The target is hypoxanthine phosphoribosyltransferase from Jiulongibacter sediminis, an enzyme of purine salvage. The binding site covers one face of a helix and the strands and loops beside it. The binder is a helical minibinder of 73 residues.

Target sequence: MITIKDKKFVSLIPKDVLESRIEILAQQLNKEFKGKNPLLIGILNGSFMFLSELSKHLDFQCEISFVKVKSYENMHSSGLVTELIGLTENIENRDVIIVEDIVDTGLTLNRILPDFDKKKPNSIKIVTMLFKESAFKGNYRPDFKAFVIDDVFVAGYGLDYNGYGRNLNQIVKVSD

Starting binder: MLTKEEILDRLDEAAENNEEFQQVLRLLKAAARRLEKEGDPDGEQEFDDILEAFEKAYGADDVDELVEYLRRR

Co-folded model of the target and the binder:
Amino acid sequence: MITIKDKKFVSLIPKDVLESRIEILAQQLNKEFKGKNPLLIGILNGSFMFLSELSKHLDFQCEISFVKVKSYENMHSSGLVTELIGLTENIENRDVIIVEDIVDTGLTLNRILPDFDKKKPNSIKIVTMLFKESAFKGNYRPDFKAFVIDDVFVAGYGLDYNGYGRNLNQIVKVSD
Amino acid sequence: MLTKEEILDRLDEAAENNEEFQQVLRLLKAAARRLEKEGDPDGEQEFDDILEAFEKAYGADDVDELVEYLRRR
Repeated sequence: MITIKDKKFVSLIPKDVLESRIEILAQQLNKEFKGKNPLLIGILNGSFMFLSELSKHLDFQCEISFVKVKSYENMHSSGLVTELIGLTENIENRDVIIVEDIVDTGLTLNRILPDFDKKKPNSIKIVTMLFKESAFKGNYRPDFKAFVIDDVFVAGYGLDYNGYGRNLNQIVKVSD
Repeated sequence: MLTKEEILDRLDEAAENNEEFQQVLRLLKAAARRLEKEGDPDGEQEFDDILEAFEKAYGADDVDELVEYLRRR
């Protein structure tokens, strides 16, 4: 039982299993991207811990960058997503790997990826730590995923509850 | 060569009294259910990857060693 602010959580994916799976995922990326010098783009804030752990196990030359967007609540009807930290790298003809902490509905990627596609990268692949397959309705399905989870609220390893819990070393789910 | 069902039965018995291991087992069981559904092509890879992660997390090279580890915890 772990308390984050006003809610109680229980373990869902323990640290050692989580990090071992991330290592196995990294070996899959090693096979696919060997010699390609890809650019990894972490989606802030949530991807920071997953990207950090993932990158320790990559054995190919790569660049690492971040973007941060703000999704305004109730701005879905306007279709506007405000970019807080933009991509400064030129991605034309680059192999790009988007790194997410979680893909649930997929709507965040629907907002971001068309703008990346306009810059004519060689390829875009999506790597996520968590995938809520049952909730997914986006246009951009993850190419790699560490875990498929049920549609439950989760925190830890970069994921927050009201700004807190990102620094937990495991994935936890809300307790009944 | 053990079937996925046989693997799950052995792990479930070995982890009977350990909540942390039971959470990992729920992930494996969910992957096995997705494999049984013809509409989930990723289920076999998902099961194998989670099982390998479980083994690596606790220093086991195979299911037999993992079962032995779980019985001691």

All structures and binding effects here are predicted from computer models, not measured. Each mutant is made from and compared with the current lead, initially the starting binder.

## Mutant 1: L27M

Binder L27, in helix 2, packs against target I13 and F147. What does the replacement L27M do?

Result: Predicted binding is weaker. Methionine touches the same pair, but branched, less flexible leucine may fit this hydrophobic patch better.

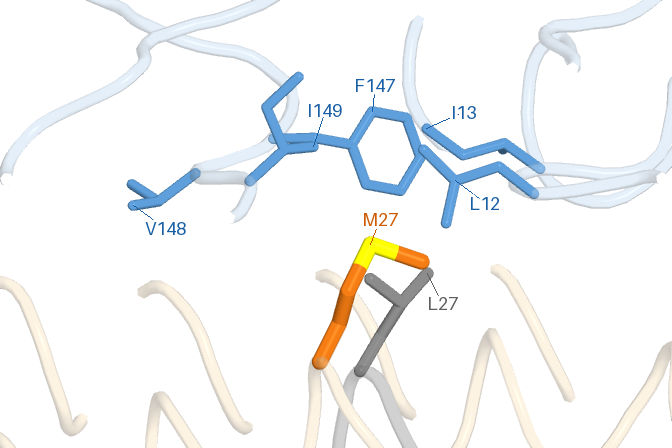
L27M near target I13 and F147, with the old side chain gray, the new one orange and target residues blue. Throughout, dashed lines are the polar contacts of just the one model drawn; some don't hold up in repeat predictions, and the text doesn't count them.

## Mutant 2: A57S

Binder A57, in helix 3, rests on target D16 and V17, and its backbone hydrogen-bonds to target S20. How does A57S fare?

Result: Predicted affinity is much lower. Serine keeps both packing contacts, but the hydrogen bond disappears and binder Y58 leaves target V17. A polar hydroxyl probably suits this close approach poorly.

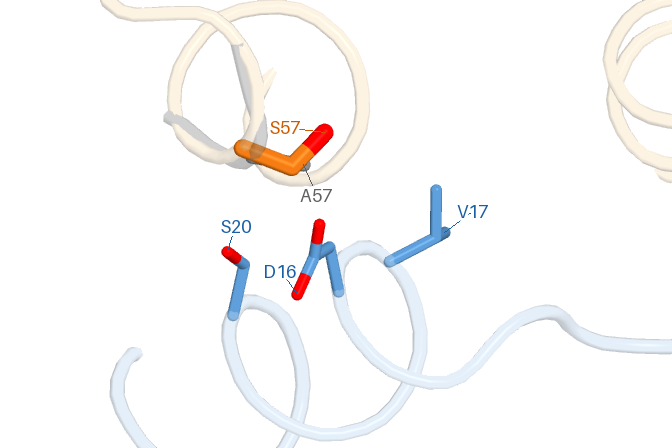
A57S with target D16, V17 and S20.

## Mutant 3: A57H

What if A57H puts a ring in place of the same methyl group, against target D16 and V17?

Result: The calculation strongly disfavors it. No reliable bound structure emerges, perhaps because histidine has too little room.

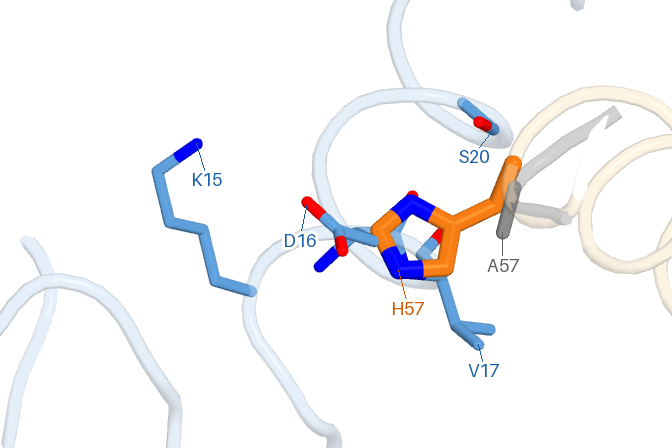
A57H overlaid on the lead's pose, near target D16, V17 and S20.

## Mutant 4: A57G

A57G removes the side chain touching target D16 and V17. What follows?

Result: Predicted binding is far weaker, and the binder's placement is uncertain. Glycine gives up packing and tends to destabilize helices, so smallness alone seems insufficient.

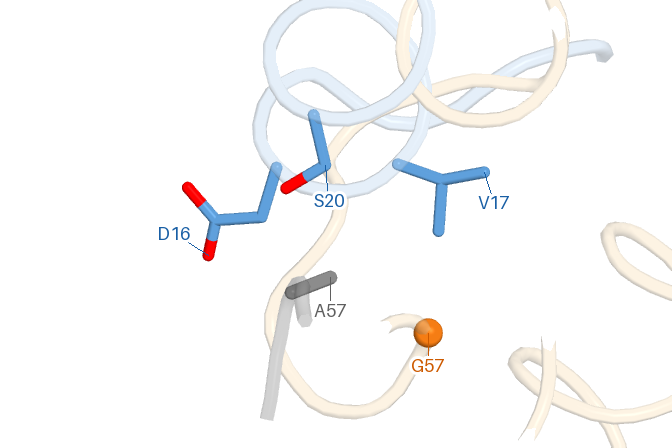
A57G overlaid on the lead's pose, near target D16, V17 and S20.

## Mutant 5: R34Q

Binder R34, in helix 2, lies against target V148. What is the effect of R34Q?

Result: Predicted affinity drops. The shorter glutamine only grazes V148 and its surroundings. Salt bridges form elsewhere, but binder D49 and A57 lose their hydrogen bonds to target Q28 and S20, suggesting an unhelpful shift of the binder.

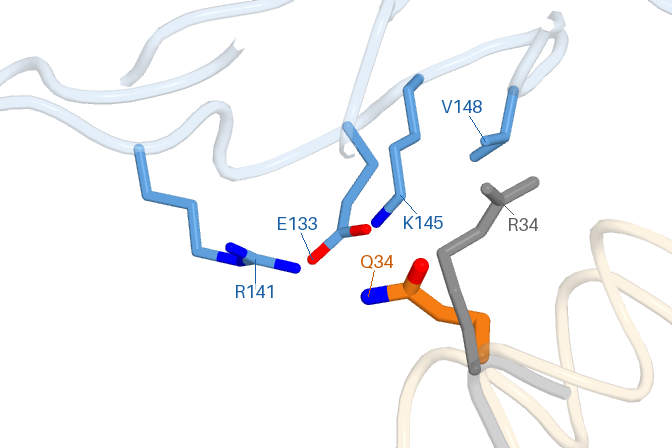
R34Q near target E133, K145 and V148, with the old binder overlaid on the new pose.

## Mutant 6: A53I

Binder A53, in helix 3, nestles against target S20 and R21. How does A53I compare?

Result: It is heavily disfavored by the calculation and yields no dependable pose. Branched isoleucine may hold the two helices apart.

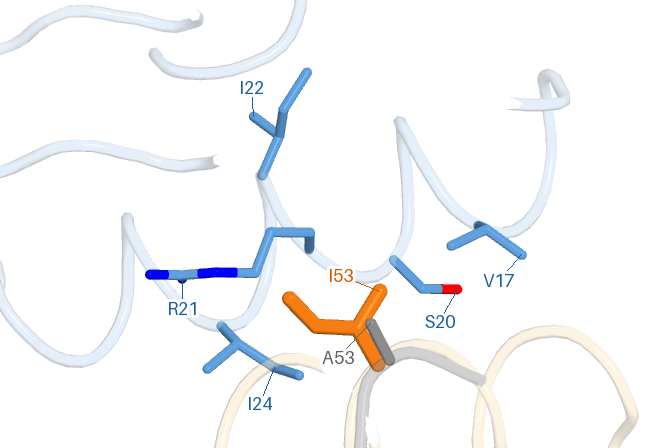
A53I overlaid on the lead's pose, near target S20, R21 and I24.

## Mutant 7: E20R and E52S

Binder E20, in helix 2, contacts target P14, while binder E52, in helix 3, contacts target I24. What do E20R and E52S do together?

Result: Predicted binding weakens sharply. Arginine still meets P14, but serine hardly reaches I24. That lost packing may matter, though this pair alone cannot separate the replacements.

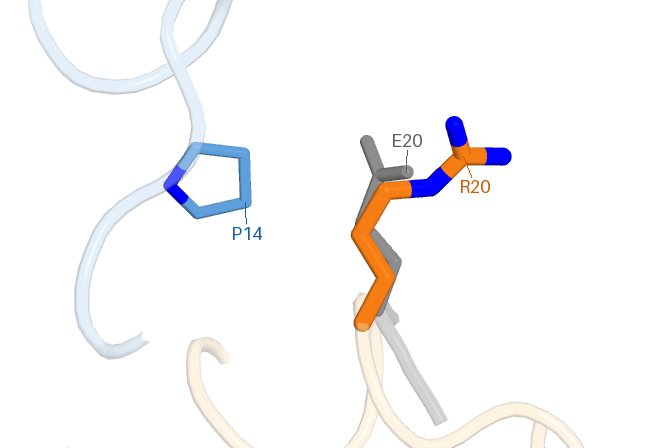
E20R beside target P14.

## Mutant 8: E20R

What happens with E20R alone, reversing the charge next to target P14?

Result: Predicted affinity is lower, although the P14 contact persists and binder R34 gains a salt bridge to target E133. The contacts do not explain the decline. It is smaller than in mutant 7, suggesting that E52S added a cost there.

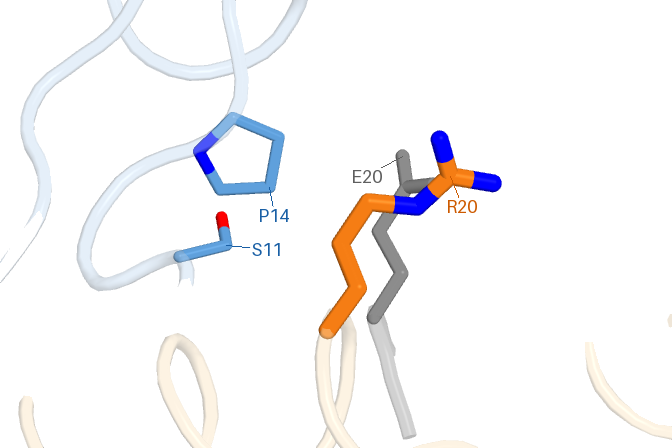
E20R with target S11 and P14.

## Mutant 9: D40N and Y58F

Binder D40, in a loop, sits near the like-charged target E133, and binder Y58, in helix 3, packs on target V17. How do D40N and Y58F fare?

Result: Predicted binding is much weaker. Asparagine removes the charge pairing, but phenylalanine only brushes V17, and binder I50 loses target F147. Lost packing may outweigh any relief of repulsion, though neither replacement is tested alone.

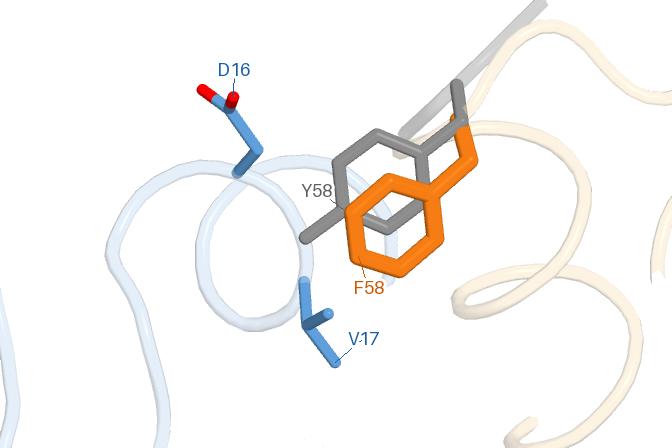
Y58F near target D16 and V17.

## Mutant 10: Q23D

Binder Q23, in helix 2, lightly touches target S11, L12 and K173. What does Q23D bring?

Result: The calculation disfavors it, even though aspartate packs on L12 and forms a salt bridge with K173. An exposed ion pair may gain little, and aspartate is a poor helix former.

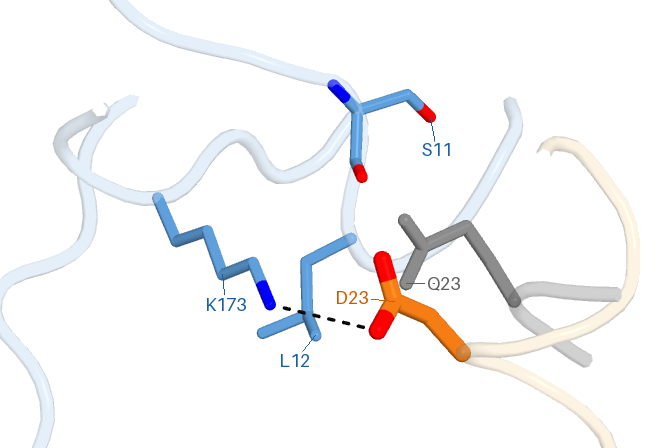
Q23D with target S11, L12 and K173.

## Mutant 11: E20D and A57W

E20D shortens the binder side chain on target P14, and A57W enlarges the one on target D16 and V17. What is the combined effect?

Result: Predicted affinity falls steeply, with no trustworthy pose. Crowding by tryptophan would fit the other results at position 57, but the share due to E20D is unknown.

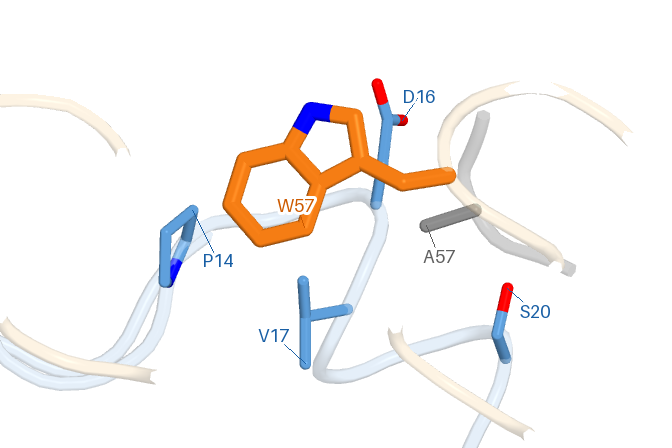
A57W overlaid on the lead's pose, near target D16, V17 and S20.

## Mutant 12: A53M

How does A53M, with its flexible side chain, compare with alanine against target S20 and R21?

Result: Predicted binding is far weaker, and the model finds no settled placement. Since isoleucine behaves similarly, size is a likelier problem than branching.

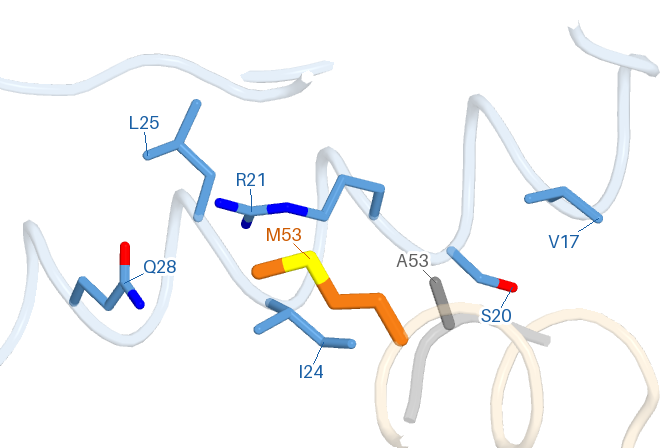
A53M overlaid on the lead's pose, near target S20, R21 and I24.

## Mutant 13: Q45V

Binder Q45, in helix 3, makes glancing contact with target Q28. What does Q45V do?

Result: It is strongly disfavored by the calculation, and the pose becomes unreliable. So faint a contact does not explain this; valine's low helix propensity may contribute.

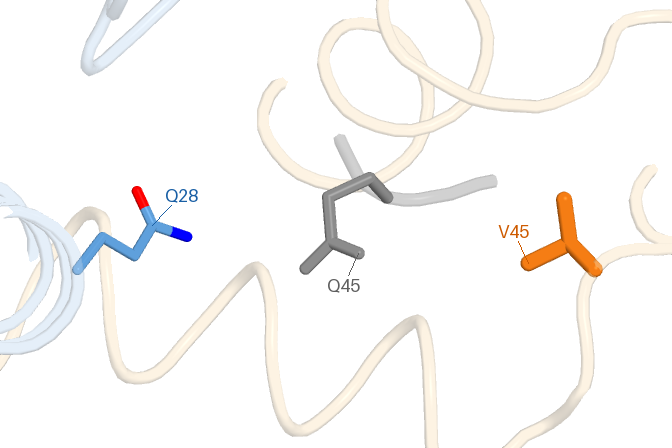
Q45V overlaid on the lead's pose, near target Q28.

## Mutant 14: E46F

Binder E46, in helix 3, leans on target V148. How does E46F fare?

Result: Predicted affinity is much lower, without a credible bound arrangement. Although valine is a hydrophobic partner, a rigid ring may not fit where flexible glutamate does.

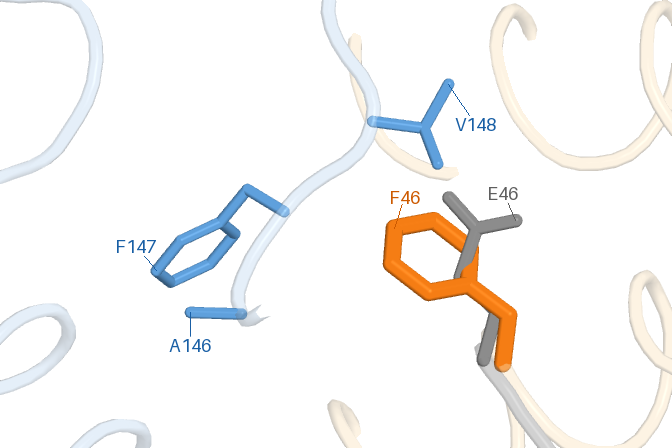
E46F overlaid on the lead's pose, near target F147 and V148.

## Mutant 15: D49H

Binder D49, in helix 3, packs and forms a salt bridge with target R21, and hydrogen-bonds to target Q28. What follows from D49H?

Result: Predicted binding weakens. Histidine hydrogen-bonds to R21 and touches target R21, I24 and Q28, but the salt bridge and the bond to Q28 are gone. A negative charge probably complements this arginine better.

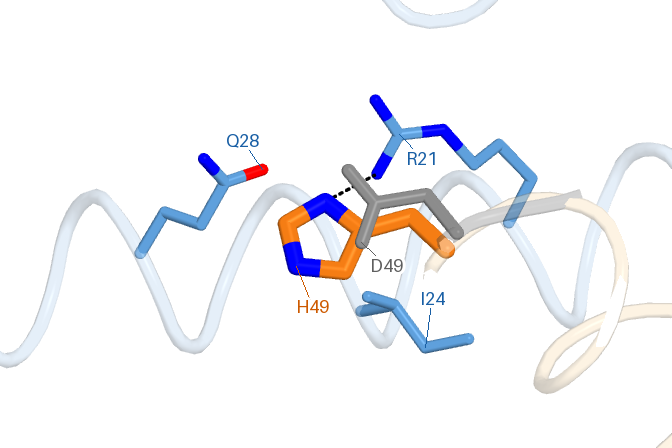
D49H with target R21, I24 and Q28.

## Mutant 16: Q23R

Binder Q23 only skims target S11, L12 and K173. What is the effect of Q23R?

Result: Predicted binding is stronger, and this mutant becomes the current lead. Arginine packs on target V10 and hydrogen-bonds to the backbone of S11, which binder E20 now also engages. Its length and hydrogen-bond donors, both lacking in aspartate, probably suit this strand. The gain comes despite binder V24 leaving target V17 and binder R26 nearing the like-charged K173.

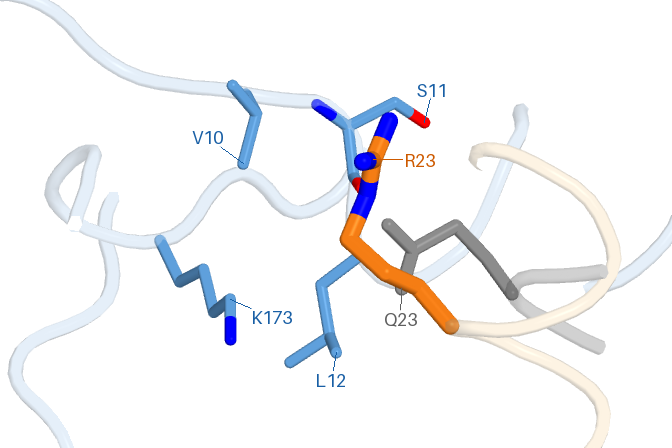
Q23R with target V10, S11, L12 and K173.

## Mutant 17: L8I

Binder L8, in helix 1, has no lasting contact with the target. What does L8I do?

Result: Predicted affinity rises, so L8I joins Q23R in the current lead. Isoleucine also stays off the target, but binder V24 now packs on target I13. An indirect adjustment of the binder's helices may be responsible.

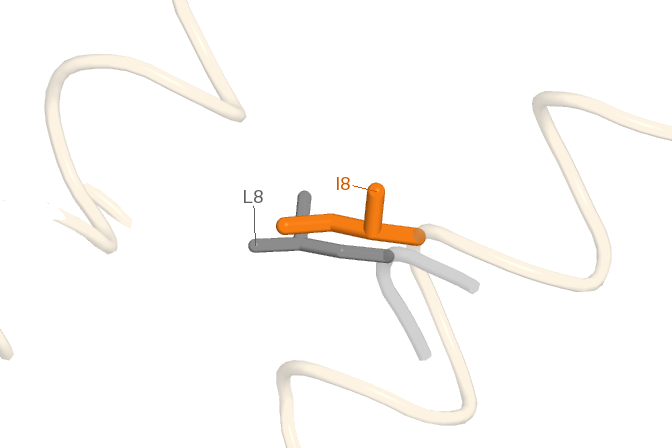
L8I, with no target residue close enough to draw.

## Mutant 18: L35A and E52L

Binder L35, in helix 2, makes no steady target contact, while binder E52 lies on target I24. How do L35A and E52L fare together?

Result: The calculation favors the pair, and both are kept. Alanine remains off the target, leucine packs on I24, and binder K56 loses its contact with target S20. Leucine plausibly matches the nonpolar I24 better than glutamate does, but neither replacement is isolated.

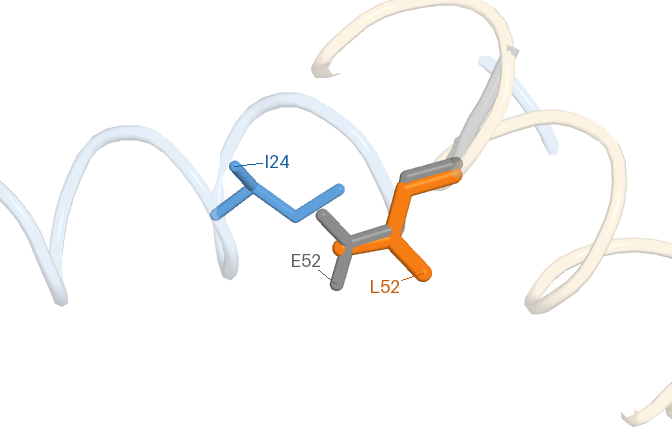
E52L beside target I24.

## What the target wants

The best design is mutant 18, carrying L8I, Q23R, L35A and E52L. Its predicted binding is far stronger than the starting binder's, and its interface is modelled with confidence.

Final binder: MLTKEEIIDRLDEAAENNEEFQRVLRLLKAAARRAEKEGDPDGEQEFDDILLAFEKAYGADDVDELVEYLRRR

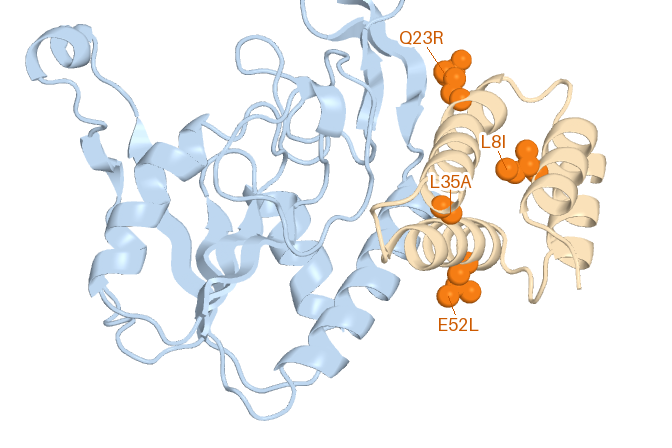
The final complex, with the target pale blue, the binder pale orange and the replaced side chains as orange spheres.

Binder helices 2 and 3 carry the interface. In helix 2, the predictions favor arginine at 23 to reach target V10 and S11, glutamate at 20 beside target S11 and P14, leucine at 27 on target I13 and F147, and arginine at 34 on target V148. Binder V24, never varied, adds packing on target I13 and P14.

In helix 3, they favor alanine at 53 and 57, close against the target helix, and aspartate at 49 to pair with target R21 and Q28. Position 52 appears to want enough nonpolar surface to cover target I24, although the evidence comes only from paired replacements. Binder I50 and F54, also never varied, cover target F147 and V17.

The predictions argue against bulk at binder positions 53 and 57, glycine or serine at 57, valine at 45 and phenylalanine at 46. They also caution against judging by one new salt bridge, since several mutants gain one and still have lower predicted affinity.